# Varying a minibinder against ribonuclease P protein

The target is the protein component of ribonuclease P from Cellvibrio.

Target sequence: MPAEIEFQQPASSNHSRDNFCFGKSLRLLCAADFKPVFDNAPLRASHQNFLILARFNQLPNGRLGLVMAKKHIRHAVERNRIKRLVRENFRLQQQAFVGVDMIVLSRNGLDKLSNSEFTQQLNQQWQRIFKKMRHHRLTSQAQTSPATKVEPQQVNADVKTIDH

Starting binder sequence: SLSYEEISERLYAEVLPYIARKSKSREEAELYKLVVMAFNYGMELEGKSMEEGIEFAKDLMGDVPEDLLNEIREVYRRLSQ

Co-folded model of the target and the binder:
């Protein structure tokens, strides 16, 4: 069986319980959602036990995808534990992820981390992502602003001074 | 020759008809698409050989049908010369 990947059949968009739709709007739902992040992730953070790939989206919120390979995490209960920890951590910080799609991928040994150890390490990698997001936004803002051209002060130009 | 990005995009597009014919459900088709993405990502990370990309996809995605992996190989060989 392939790695466990979160796909959910979309419910009707007219559900009366907004909190249930919260989970869907914050998730990468299908292969088409994952592909851009796999193809190009300028915002990435690597840890010995997991990897974060991320890129900006054009949505008013962030979205999370999870790839928890059986090769890295043999037991389903451990895969579910890690998934829950990531989802809870992401949900509690979702304002910080506005405009970003991200995938958290397992690596060897991820299931050996306790809840507190993993949460601490995950938060450290989020700080790397936030720093890269901040830098990218400042760089993009500078490129979209008209260049402020300070006119060169060329005081030694050959301008004829006329004595009169 | 084609860039890695161009090969990756064409590979994904050219394997889609195979996935449509062979998958038995929407869920299975989506999983097969992710296998192709994992292959492309592994090729970018490892960058060494087609078989290293195949092994990366198998390691990341688990039990992958050999028929799908063979289709990926065939398409990749065609695109890479």
């Amino acid at each position: 069986m392939p790695a466990e990947i979160e796909f959910q059949q979309p419910a009707s968009s007219n559900h009366s319980r907004d909190n249930f739709c919260f989970g869907k709007s914050l998730r990468l739902l299908c292969a088409a959602d994952f592909k851009p992040v796999f193809d190009n992730a300028p915002l990435r953070a690597s840890h010995q036990n997991f990897l974060i790939l991320a890129r900006f989206n054009q949505l008013p919120n962030g979205r999370l995808g999870l790839v928890m390979a059986k090769k890295h995490i043999r037991h389903a209960v451990e895969r579910n534990r890690i998934k829950r920890l990531v989802r809870e951590n992401f949900r509690l910080q979702q304002q910080a992820f506005v405009g970003v799609d991200m995938i958290v991928l397992s690596r060897n040994g991820l299931d050996k981390l306790s809840n507190s150890e993993f949460t601490q390490q995950l938060n450290q990698q989020w700080q790397r992502i936030f720093k890269k997001m901040r830098h990218h936004r400042l760089t993009s803002q500078a490129q979209t602003s008209p260049a402020t051209k300070v006119e060169p002060q060329q005081v030694n130009a050959d301008v004829k001074t006329i004595d009169h | 020759s084609l860039s890695y990005e161009e090969i990756s995009e064409r590979l994904y597009a050219e394997v889609l008809p195979y996935i449509a014919r062979k998958s038995k459900s929407r869920e299975e088709a989506e999983l097969y698409k992710l296998v192709v993405m994992a292959f492309n990502y592994g090729m970018e990370l490892e960058g060494k050989s087609m078989e290293e990309g195949i092994e990366f996809a198998k390691d990341l995605m688990g039990d992958v049908p050999e028929d799908l992996l063979n289709e990926i190989r065939e398409v990749y060989r065609r695109l890479s010369q």

Nothing here is measured in the lab: all structures and binding outcomes are computed predictions.

## E44V/M61D

What happens when the binder loses one acid and gains another? Its E44, on helix 2, grazes target F38 and D39, while its M61, on helix 3, rests against target I5 and shares a backbone hydrogen bond with target A3.

Predicted affinity falls. The binder shifts, V44 finds no lasting partner, D61 only brushes target E4, and binder D63 loses contacts with target M1. An acid probably suits the greasy surroundings of position 61 poorly, though either mutation could be responsible.

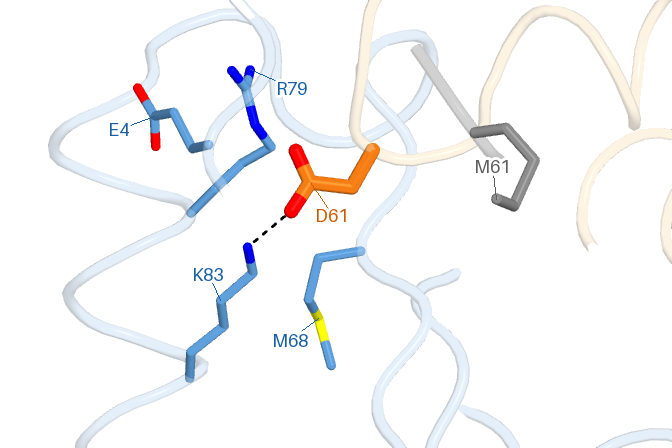
M61D near target E4, M68, R79 and K83, with the old binder overlaid on the new pose (old side chain gray, new orange, target blue). Here and below, any dashes link polar atoms that lie close in one sampled model; the discussion ignores those that don't recur across predictions.

## E30S/G62P

How do a shorter side chain and a stiffer loop fare? Binder E30 lies against target F7 and hydrogen-bonds to the backbone of target A31. Binder G62 skims target M1 and A3.

The modelled interaction gets much weaker, with no reliable placement for the binder. Serine may be too short for the hydrogen bond, or proline may distort the loop.

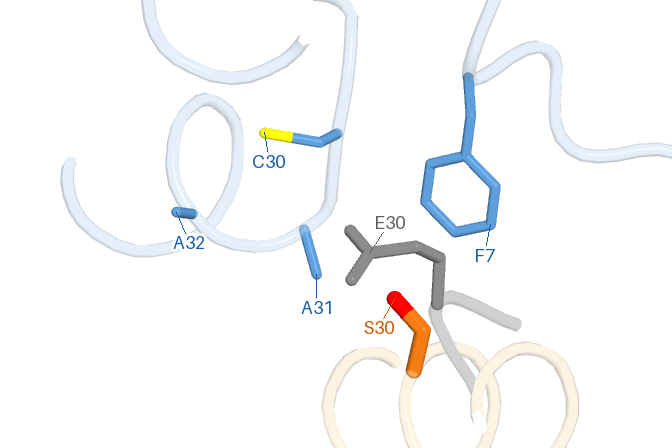
E30S with target F7, C30, A31 and A32.

## Y41F/E44W

Does helix 2 suit a more hydrophobic surface? Binder Y41 sits against target F38, L51 and L53, while binder E44 lightly touches target F38 and D39.

This design scores far below the start, and its binding mode is uncertain. The missing hydroxyl or the bulky tryptophan could be the cause.

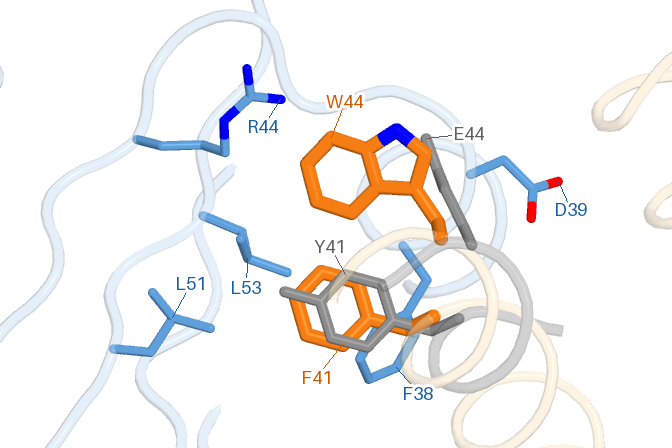
Y41F/E44W with target F38, D39, R44, L51 and L53.

## M61Y

What does a ring do at binder position 61? The methionine there meets target I5 and the backbone of target A3.

Tyrosine is predicted to impair binding severely. No trustworthy complex emerges, but a rigid ring with a polar tip plausibly fits less easily than a flexible chain.

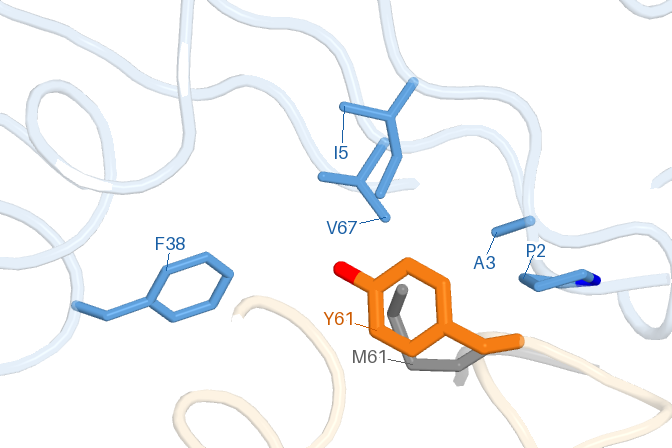
M61Y overlaid on the earlier pose, with target P2, A3, I5, F38 and V67.

## M43T

Can a residue matter without consistently touching the target? Binder M43, on helix 2, is one such residue.

Predicted affinity rises, making this the best design so far. T43 has no regular partner either, but binder Y41 gains contact with target R44, while binder D63 loses contacts with target M1. The effect is presumably indirect, and the contacts do not explain it.

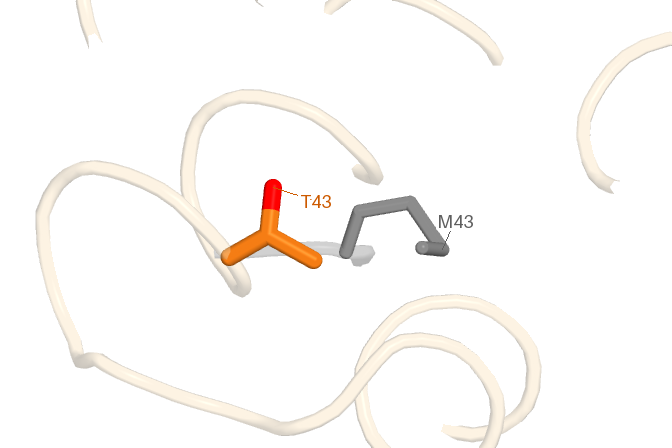
M43T, with no target residue close enough to show.

## Y32N/E44K

With M43T in place, what does a charge reversal do? Binder E44 just reaches target D39, and binder Y32, changed alongside it, has no stable target contact.

The modelled interaction gets stronger, and both mutations carry forward. K44 hydrogen-bonds to the backbone of target D39, binder L34 picks up target A31, and N32 stays unengaged. Lysine likely suits an acidic neighbour better than glutamate does, although Y32N may also contribute.

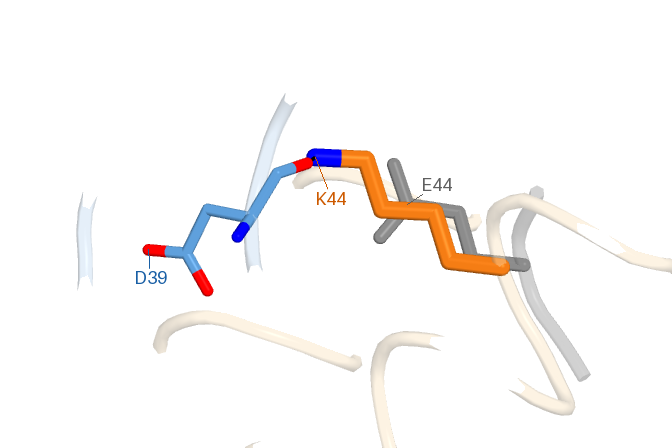
E44K beside target D39.

## L45M/L60F

Can other hydrophobic residues stand in for two leucines? Binder L45 leans on target N40, and binder L60 on target L105.

The pair is predicted to be strongly deleterious. M45 only skims target F38, D39 and R44, F60 still meets L105, and binder L34 loses target A31. Looser packing at 45 or crowding at 60 might account for it.

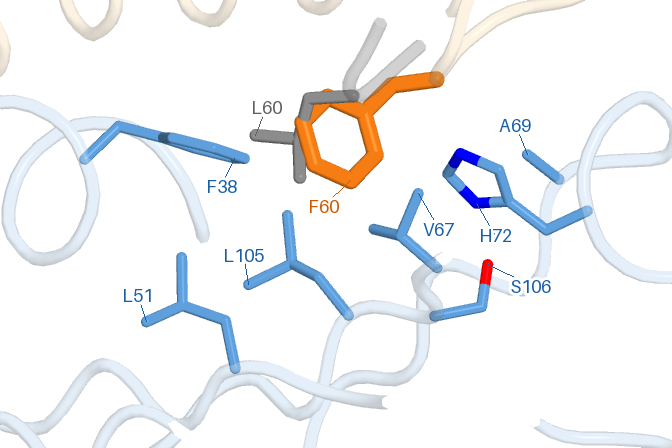
L60F among target residues including L51, V67 and L105.

## E5K/M61W

Is there room for tryptophan at binder position 61? M61 now rests on target V67, while binder E5, on helix 1, has no persistent target partner.

Predicted affinity falls sharply, even though W61 reaches target A3, I5 and V67. K5 remains out of contact. The contacts offer no clear explanation, though the M61Y result also suggests that rings fit poorly here.

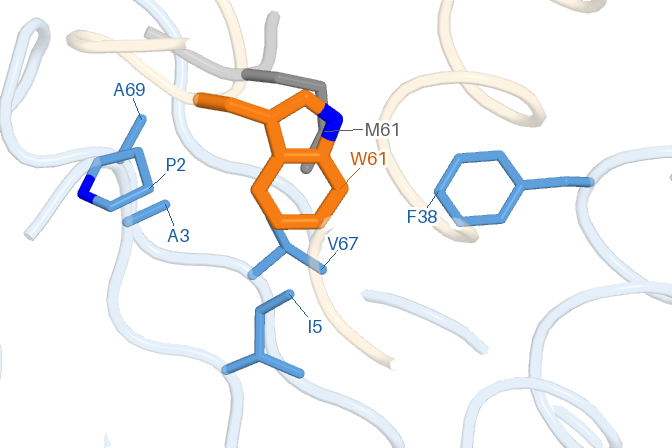
M61W with target residues including A3, I5 and V67.

## E6W/L34K

How does a charge fare among the target's nonpolar residues? Binder L34 nestles against target I5, A31 and F34, while binder E6 makes no lasting target contact.

This design scores far below the best design so far. K34 keeps only F34, W6 gains nothing, the binder moves, and its D59 loses a salt bridge to target K71. Burying a charge is the likeliest cost, though it is not tested alone.

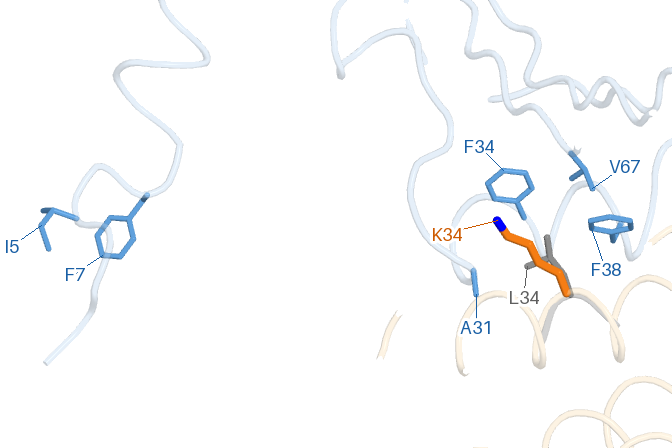
L34K with target residues including I5, F7, A31 and F34.

## M37W

What does extra bulk do at binder position 37? The methionine spans A31, F34, K35 and F38 on a target helix.

The mutation is predicted to impair binding heavily, leaving no dependable docked structure. Tryptophan is probably too large for this spot.

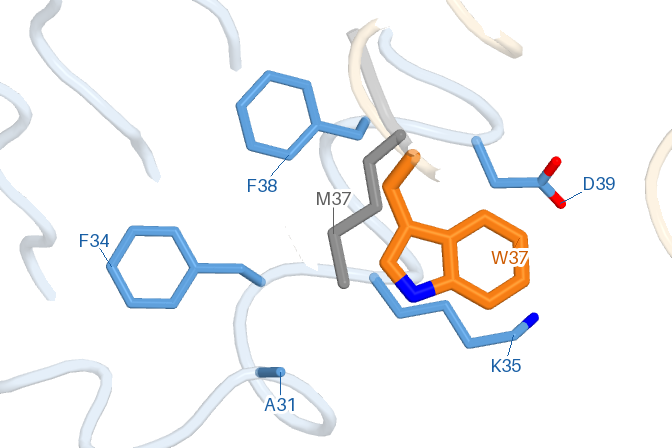
M37W with target A31, F34, K35, F38 and D39.

## L31V

Does length matter at binder position 31? Leucine there contacts target P2 and I5.

The swap is predicted to be roughly neutral and is not kept. Valine holds on to I5 but loses P2, suggesting that the latter contact adds little.

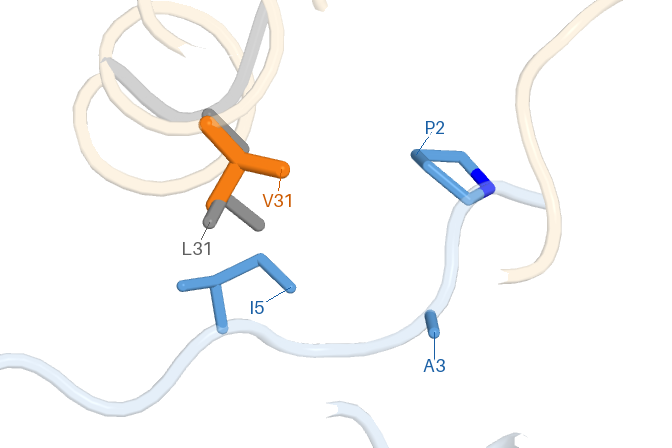
L31V with target P2, A3 and I5.

## E30L/Y41P

What if two polar groups leave helix 2? Binder E30 still engages target F7 and the backbone of target A31, while binder Y41 meets target R44 and L53.

The modelled interaction gets far weaker, and the binder cannot be placed with confidence. Leucine's side chain cannot hydrogen-bond, and proline probably disrupts the helix, so either could be to blame.

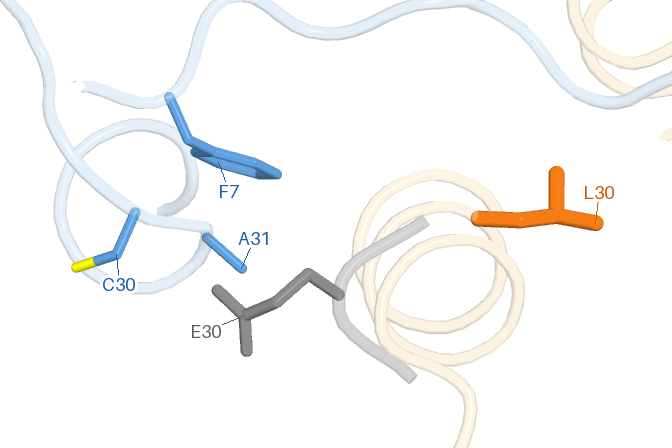
E30L overlaid on the earlier pose, with target F7, C30 and A31.

## M61I/G62A

How do conservative changes around the end of helix 3 play out? Binder M61 sits on target V67, and binder G62 grazes target A69 and K71.

Predicted affinity falls. I61 merely brushes target I5 and V67, as A62 does target P2 and K70. Binder Y41 gains target F38, but binder L34 loses target A31. Isoleucine may lack methionine's reach, or the loop may need glycine's flexibility.

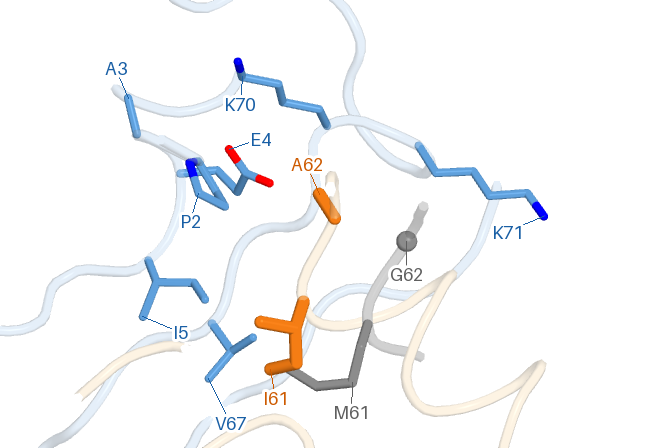
M61I/G62A with target residues including P2, I5, V67 and K70.

## L31A/L45H

What if one leucine shrinks and another turns polar? Binder L31 touches target P2 and I5, and binder L45 touches target N40.

The pair is predicted to be beneficial and becomes part of the best design so far. H45 lies against target D39 and A41 and hydrogen-bonds to both backbones. Binder A31 keeps target I5, binder E28 picks up target P2, and binder Y41 trades target R44 for F38 and P42. Histidine plausibly satisfies exposed backbone groups that leucine and methionine cannot, but neither mutation is tested alone.

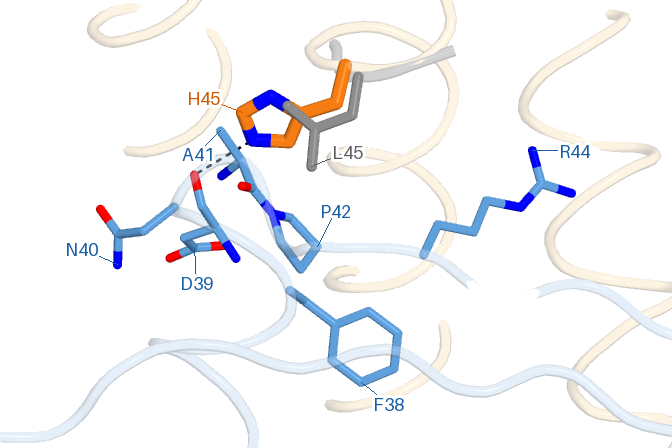
L45H with target F38, D39, N40, A41, P42 and R44.

## M37A

What does a small side chain do at binder position 37? Methionine still covers target A31, F34, K35 and F38.

Predicted affinity falls steeply, so methionine stays. Alanine retains only F38. Binder Y41 gains a hydrogen bond to target R44 but leaves target P42, and binder E28 and A31 lose target P2 and I5, respectively. Together with M37W, this suggests a site that needs filling without crowding.

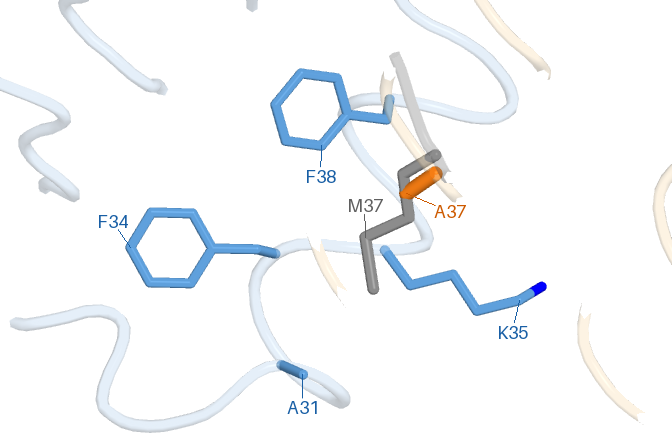
M37A with target A31, F34, K35 and F38.

## L31A/Y32N/M43T/E44K/L45H

The best design overall carries these five mutations, and its modelled interaction is much stronger than that of the start.

Final binder sequence: SLSYEEISERLYAEVLPYIARKSKSREEAEANKLVVMAFNYGTKHEGKSMEEGIEFAKDLMGDVPEDLLNEIREVYRRLSQ

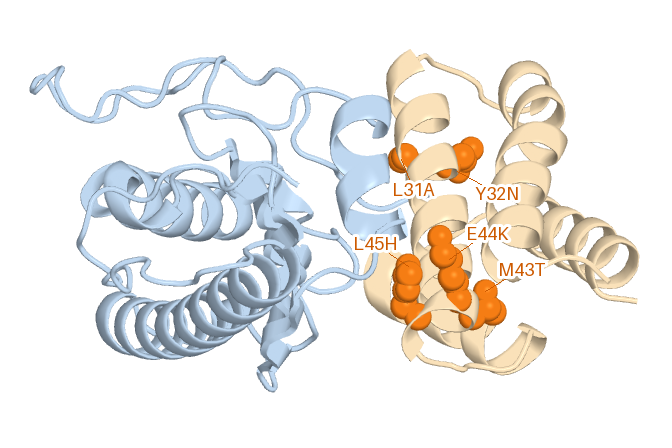
The final complex, with the target pale blue, the binder pale orange and side chains that differ from the start as orange spheres.

The predictions favor a hydrophobic core on binder helix 2. Its L34 covers target I5, F7, A31 and F34, its flexible M37 fits along the target helix, and its aromatic Y41 meets target F38, P42 and L53. Binder position 31 can be small. On helix 3, they favor keeping L60 against target L105 and M61 against target A3 and V67, followed by glycine.

Around that core, they favor polar side chains that can bond to the target's backbone: binder E30 to target A31, binder K44 to target D39, and binder H45 to target D39 and A41. Binder E46 adds a salt bridge to target R44.

The clearest things to avoid in the binder are alanine or tryptophan at 37 and tyrosine at 61. With less certainty, because the mutations come in pairs, the predictions also disfavor lysine at 34, proline at 41 or 62, replacing E30 or L60, and the other substitutes tried for M61.